User: The target is a bacterial HPr family phosphocarrier protein.

Target sequence: MEHITESVLIQNKFGLHARAASVFVHTAARFSSEIKIGRNGDNDFVNGKSILGVLCMAVSPGNKIIIRAIGKDARVAMDALIELVNNKFGEEE

Starting minibinder: SIRAEIAKLKRMLRMLKEQLEQLKGYYEEAVENDSDEAPPFGATVEDLEEIIEEVEEAIAELEEALQ

The predicted pose of the binder on its target:
């Protein structure tokens, strides 16, 4: 069982709100691994598969988030989530 | 305090309702465009609606406790 922690920059126009949060949660839900996310510099992590948790983080563009993936498919899950964030959640800006 | 907790929950409720309305817009657009994003947006809308109901119930319980 792997524990993977990565930091990624939020670059899409509206950050981790409404649409992007929904896309993130559903991408994370594809994997059996536990997914946790937190703001850079914060000690508090939320369930990355929970729309309530993700929305309450209210991460603005230009800020990094920390993602933790724990489980059998942790590497595949992390790679998918990093790609999603770097692709601006499929948003043009 | 109970009053402070109610105020926190009411602020959360307002934020959640705003996000729900925005997401409903994306859901309707995704449905209209036959996008693969329509089902997951729809599922998230349903989840947010249930969460909002739970928060409203929690507020009601706390308000009753003040009586």
């Amino acid at each position: 069982m792997e524990h993977i922690t990565e930091s990624v920059l939020i670059q899409n126009k509206f950050g981790l709100h409404a649409r992007a949060a929904s896309v993130f949660v559903h991408t994370a839900a594809r994997f059996s691994s536990e997914i946790k996310i937190g703001r850079n510099g914060d000690n508090d992590f939320v369930n990355g598969k929970s729309i309530l948790g993700v929305l309450c983080m209210a991460v603005s563009p230009g800020n990094k988030i920390i993602i933790r993936a724990i489980g059998k498919d942790a590497r595949v899950a992390m790679d998918a989530l990093i790609e999603l964030v770097n692709n601006k959640f499929g948003e043009e800006e | 305090s109970i009053r402070a907790e109610i105020a926190k929950l009411k602020r959360m409720l307002r934020m959640l309702k705003e996000q729900l309305e925005q997401l409903k817009g994306y859901y309707e657009e995704a449905v209209e465009n036959d996008s693969d994003e329509a089902p997951p947006f729809g599922a998230t809308v349903e989840d947010l609606e249930e969460i909002i109901e739970e928060v409203e119930e929690a507020i009601a319980e706390l308000e009753e406790a003040l009586q």

Every binding verdict rests on an interface prediction, so structures and outcomes alike are computed, not measured.

How does the first trial, Y26N+A43L+L48Q in the binder, fare?

Expert: Predicted binding is greatly reduced, and no reliable pose emerges. Originally, binder Tyr26 rests against target Arg19, Ala43 grazes target His26, and Leu48 meets target Ile51 and Leu55. Polar glutamine may suit that hydrophobic pair poorly, though its effect isn't isolated.

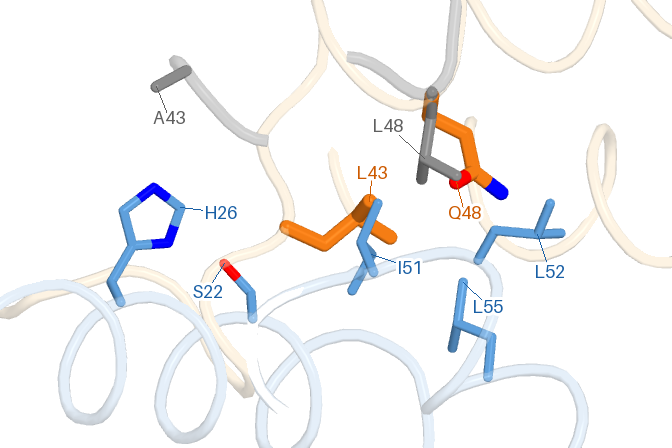
A43L+L48Q overlaid on the earlier pose near target His26, Ile51 and Leu55, with old side chains gray, new ones orange and target residues blue. Each close-up shows one of several predicted models, with close polar atoms joined by dashes; the description keeps to bonds found in a majority of the models.

User: What about Q19M+F41Y+A43L?

Expert: It comes out far behind the start in the prediction, without a dependable pose. Binder Gln19 hydrogen-bonds to the backbone of target Ala18, which methionine's side chain cannot replicate. Binder Phe41 covers target Arg19, Ser22 and Val23, where an added hydroxyl may fit badly.

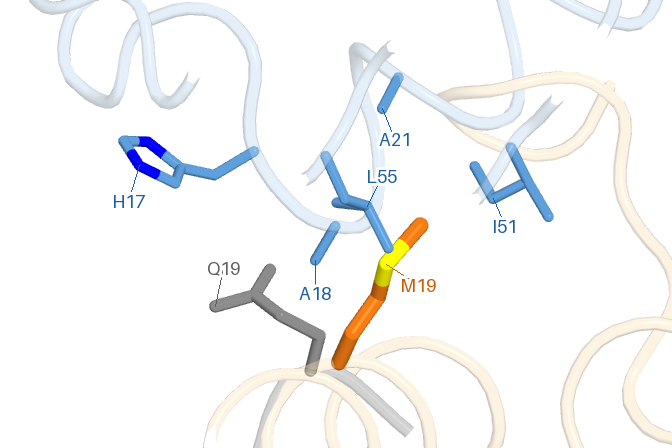
Q19M overlaid on the earlier pose near target Ala18 and Leu55.

User: And P40I+V55I?

Expert: Predicted binding is improved, making this the running best. Binder Ile40 lies against target His26 as proline did, while position 55 makes no lasting contact either way. Binder Leu23 loses contact with target Ser22, and Thr44 its hydrogen bond to target His26. The contacts don't explain the gain; removing proline may steady the second helix.

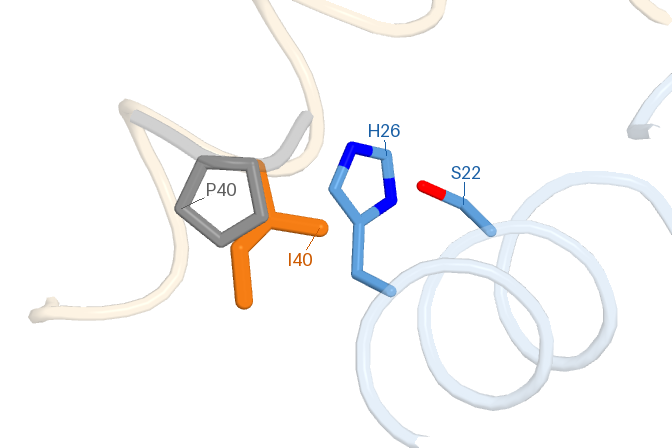
P40I beside target Ser22 and His26.

User: What does T44N+L48K do?

Expert: The variant is predicted to bind far worse and cannot be placed confidently. Binder Thr44 hydrogen-bonds to target Ser22 and touches target Ile51, a dual role asparagine may not fill. Binder Lys48 would also bring charge against hydrophobic target Ile51 and Leu55.

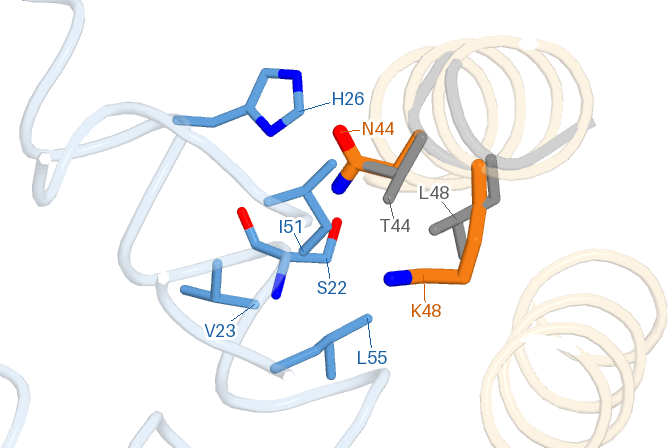
T44N+L48K overlaid on the earlier pose near target Ser22, Ile51 and Leu55.

User: How about L23G+E37A?

Expert: Predicted binding is sharply reduced, leaving the pose uncertain. The replacements remove binder Leu23, which sits against target Ala18, and Glu37, which forms a salt bridge with target Arg19. Glycine may both leave a gap and loosen the first helix.

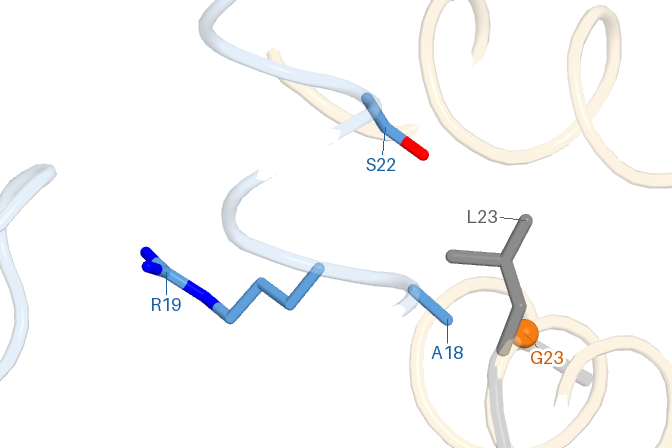
L23G near target Ala18, Arg19 and Ser22.

User: And M12S+M15P+Y26W?

Expert: This falls far behind in the prediction, with no trustworthy pose. In the running best, both binder methionines contact target Cys56, and Tyr26 meets target Arg19. Serine offers less nonpolar surface and proline probably disrupts the first helix, so tryptophan's own effect is unclear.

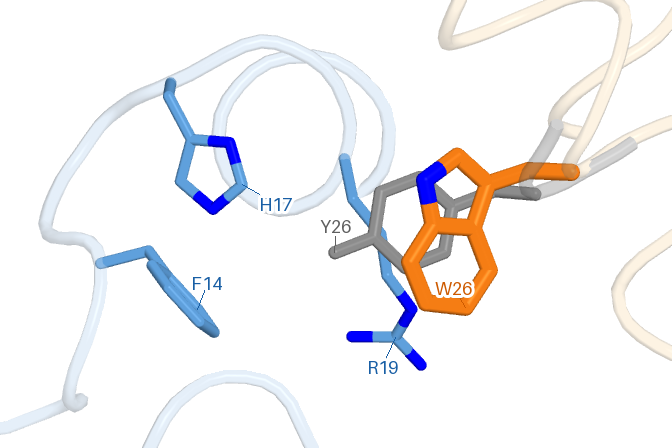
Y26W near target Phe14, His17 and Arg19.

User: What happens with Q19P+E37D+F41L?

Expert: It is predicted to bind much worse. Binder Pro19 still touches target Leu55 but loses the hydrogen bond and packing with target Ala18. Binder Leu41 only grazes target Arg19 and Ser22, which phenylalanine covered. Binder Asp37 keeps the salt bridge, making the other replacements likelier causes.

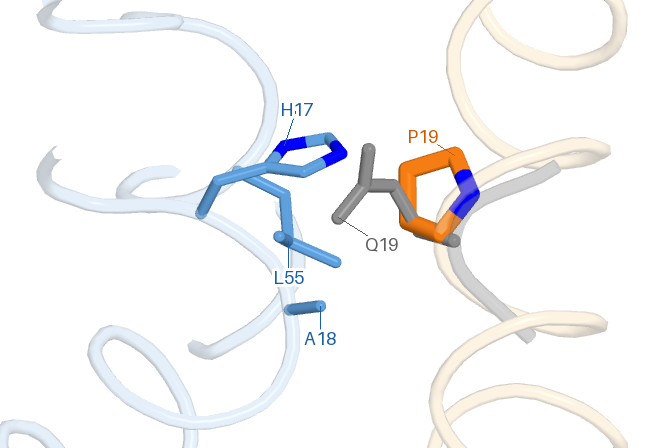
Q19P near target His17, Ala18 and Leu55.

User: How about Q22D+L48M+E54Q?

Expert: It comes out ahead in the prediction, and all three replacements carry forward. Binder Met48 contacts target Ile51 and Leu55 as leucine did, perhaps fitting better through its flexibility. Binder position 22 loses a faint touch on target His17, and 54 has no steady contact before or after. The contacts leave the cause unresolved.

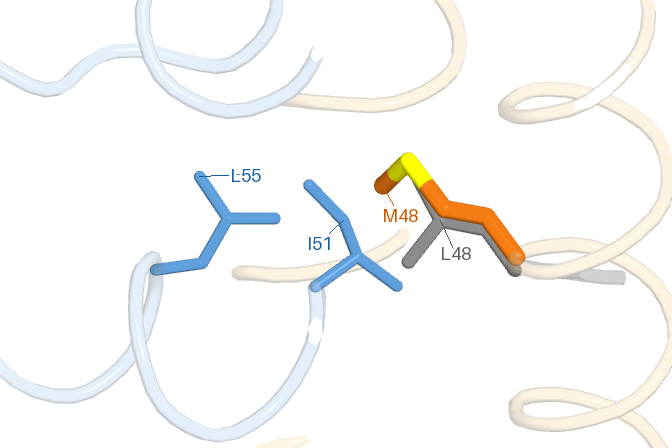
L48M beside target Ile51 and Leu55.

User: And I40P+A43L+I51Q?

Expert: Predicted binding is greatly reduced, with no convincing placement. Binder Ile40 and, marginally, Ala43 touch target His26, while binder Ile51 meets target Leu52. The starting design had a pose with Pro40, so crowding at 43 or polarity at 51 seems more suspect.

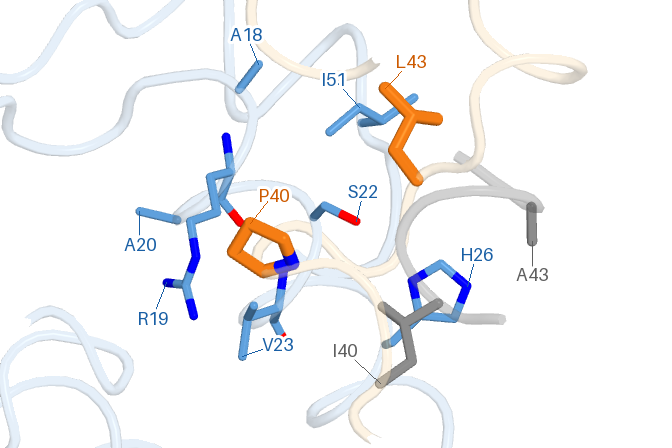
I40P+A43L overlaid on the earlier pose near target Ser22, Val23 and His26.

User: What does M15G+I40N+D47V give?

Expert: The design is predicted to bind far worse. Binder Gly15 loses methionine's contacts with target Leu55 and Cys56. Binder Asn40 still meets target His26, and Val47 skims target Ile51 as aspartate did. Lost hydrophobic packing at 15 is a plausible cause, and polarity at 40 may contribute.

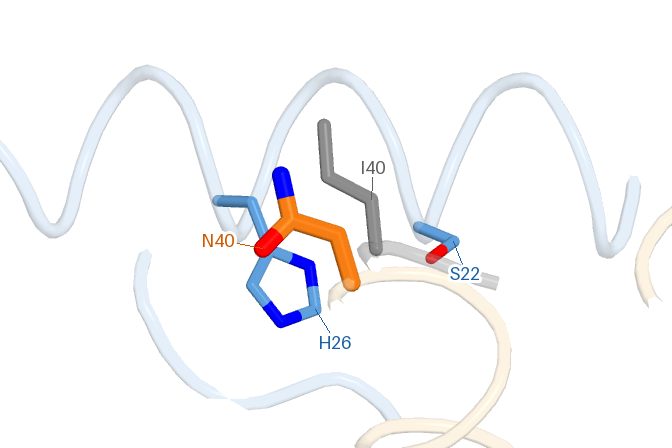
I40N beside target Ser22 and His26.

User: What about L23A+E37K+A43M?

Expert: In the prediction it lands far behind, and its pose is unresolved. Binder Ala23 may be too short to reach target Ala18 as leucine does. Binder Lys37 puts a like charge near target Arg19, and Met43 adds bulk where alanine brushes target His26.

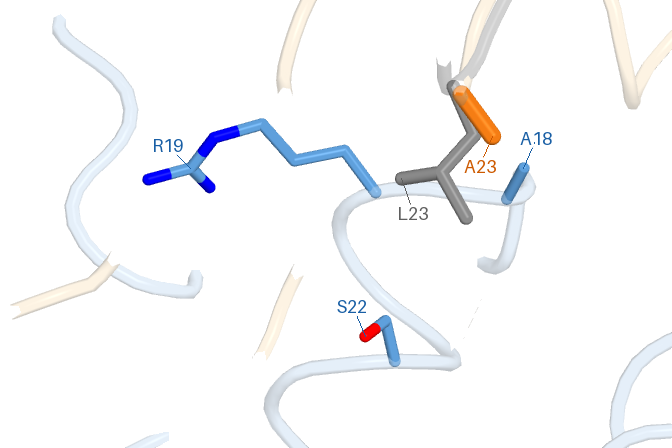
L23A overlaid on the earlier pose near target Ala18, Arg19 and Ser22.

User: And Y26R+I40V+I51K?

Expert: Predicted binding is much reduced, and no reliable complex emerges. Binder Tyr26 lies against target His17 and Arg19, where arginine could be repelled. Binder Lys51 would offer target Leu52 a charge in place of a hydrophobic partner, while Val40 shortens the side chain facing target His26.

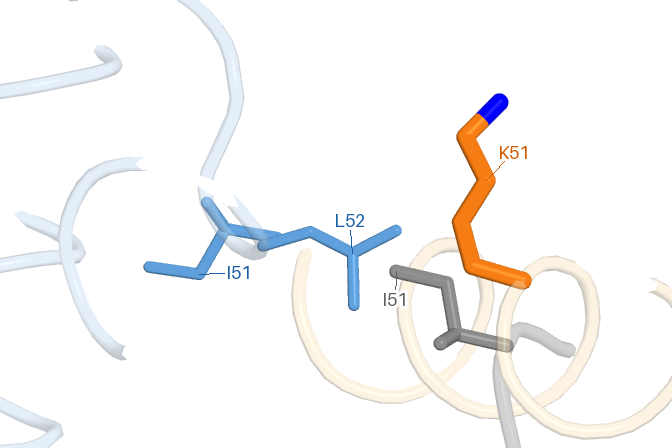
Binder I51K near target Ile51 and Leu52.

User: How does L23I+I40Q fare?

Expert: It is predicted to bind far worse. Binder Ile23 and Gln40 keep their predecessors' contacts with target Ala18 and His26, respectively, but binder Tyr26 loses target His17. Such modest changes don't readily explain so large a drop.

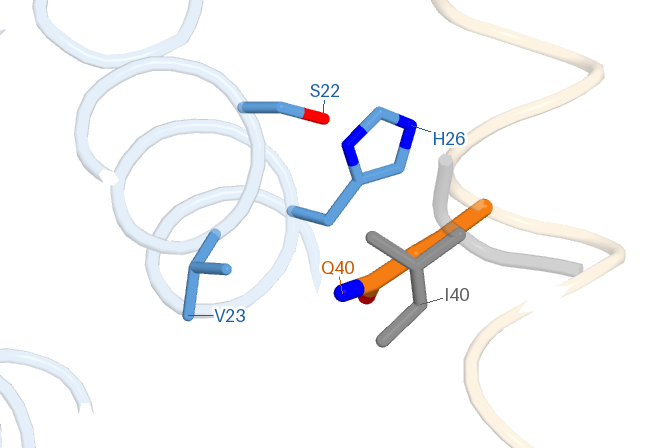
I40Q near target Ser22, Val23 and His26.

User: What happens with E18I+E37L+D47E?

Expert: Predicted binding is improved, and this becomes the running best. Binder Glu47 settles against target Ile51, which the shorter aspartate only grazed, so extra reach may help. Binder Leu37 gives up the salt bridge and merely brushes target Arg19 and Val23, suggesting that charge pair is dispensable here. Binder position 18 still makes no lasting contact.

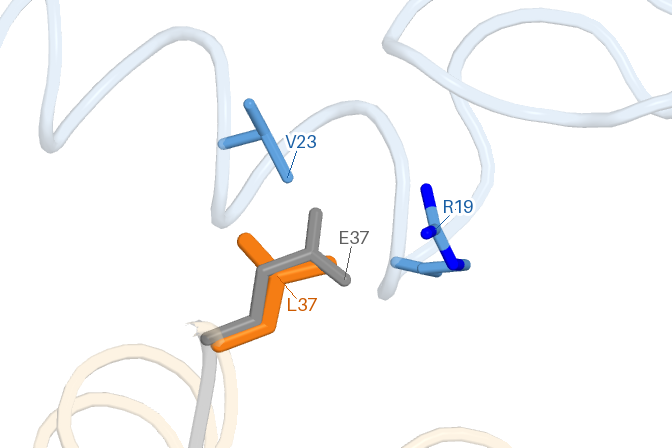
E37L beside target Arg19 and Val23.

User: And M15W+Q19Y?

Expert: The pair comes out far behind in the prediction. Binder Trp15 reaches target Leu55 as well as Cys56, but binder Met12 loses Cys56. Binder Tyr19 keeps contact with target Ala18 and Leu55 without glutamine's backbone hydrogen bond. Added bulk apparently cannot offset those losses.

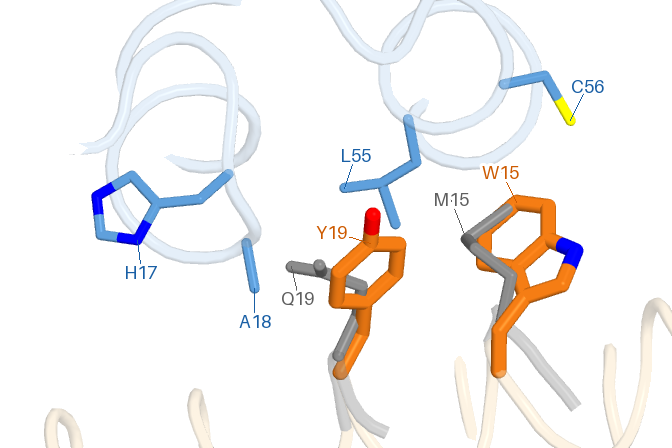
M15W+Q19Y near target Ala18, Leu55 and Cys56.

User: What about L23E+L37A?

Expert: Predicted binding is greatly reduced, and the binder's placement is uncertain. Binder Leu37 has only glancing contacts, so the likelier problem is Glu23, which puts a charge where leucine meets the methyl group or backbone of target Ala18.

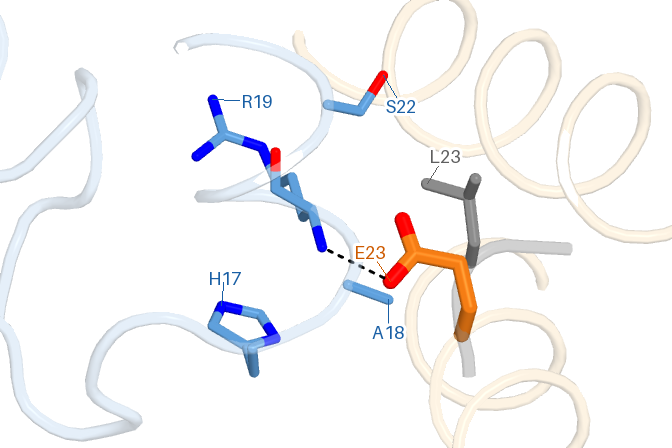
L23E near target His17, Ala18 and Arg19.

User: How does M15L+F41Y+I51V do?

Expert: It is predicted to bind much worse. Binder Tyr41 gains a hydrogen bond to target Arg19 but loses packing with target Ser22 and Val23. Binder Leu15 only skims target Leu55 and Cys56. Binder Val51 keeps target Leu52, while Glu47 loses target Ile51. The new bond seems a poor trade for the lost packing.

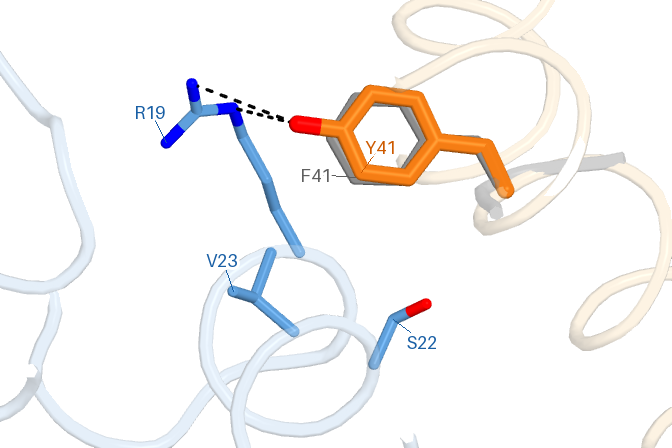
F41Y beside target Arg19, Ser22 and Val23.

User: And M12S+Y26F?

Expert: This trial comes out behind in the prediction. Binder Phe26 preserves tyrosine's contacts with target His17 and Arg19, whereas Ser12 loses methionine's contacts with target Leu52 and Cys56. That points to position 12, although the missing tyrosine hydroxyl could also matter.

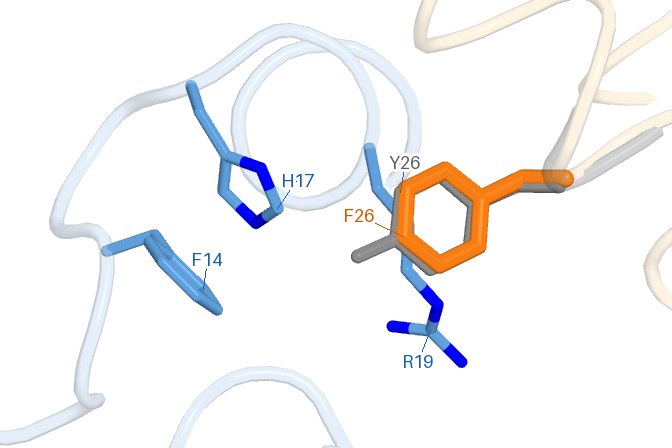
Y26F near target Phe14, His17 and Arg19.

User: What does L16A+F41L do?

Expert: Predicted binding is sharply reduced. Binder Ala16 hardly reaches target Leu52, which leucine pressed against, and Leu41 loses target Val23 and only grazes target Arg19 and Ser22. Binder Met12 also loses target Cys56. The smaller side chains probably leave the interface underfilled.

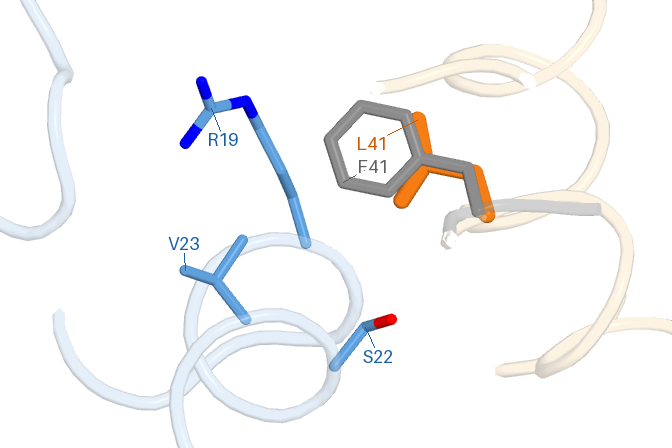
F41L beside target Arg19, Ser22 and Val23.

User: Which design is best overall, and what does this target want?

Expert: The best carries E18I+Q22D+E37L+P40I+D47E+L48M+E54Q+V55I. It is predicted to bind far better than the start, with a confidently modelled interface in which binder Asp22 now hydrogen-bonds to target His17.

Final sequence: SIRAEIAKLKRMLRMLKIQLEDLKGYYEEAVENDSDLAPIFGATVEEMEEIIEQIEEAIAELEEALQ

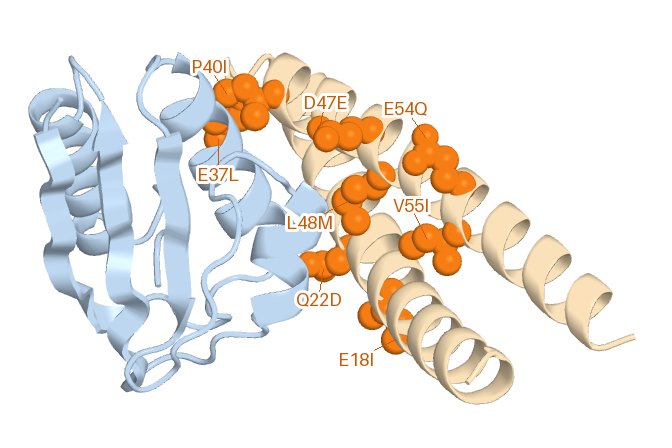
The final complex, with the target pale blue, the binder pale orange and side chains that differ from the start as orange spheres.

The predictions favor hydrophobic cover for target Ile51, Leu52, Leu55 and Cys56, supplied by binder Met12, Met15, Leu16, Met48 and Ile51, with the long Glu47 alongside. They also favor binder Leu23 against target Ala18, Ile40 against target His26, an aromatic ring at binder position 26 against target His17 and Arg19, and Phe41 across target Arg19, Ser22 and Val23. Polar side chains suit specific sites: besides Asp22, binder Gln19 hydrogen-bonds to the backbone of target Ala18, and Thr44 to target Ser22. A salt bridge from binder position 37 appears optional.

The predictions disfavor proline or glycine in the binder's first helix, smaller side chains at its main hydrophobic contacts, polar or charged residues at 23, 40, 48 and 51, and possibly bulk at 43. Because every trial combines replacements, these preferences for individual positions remain inferences.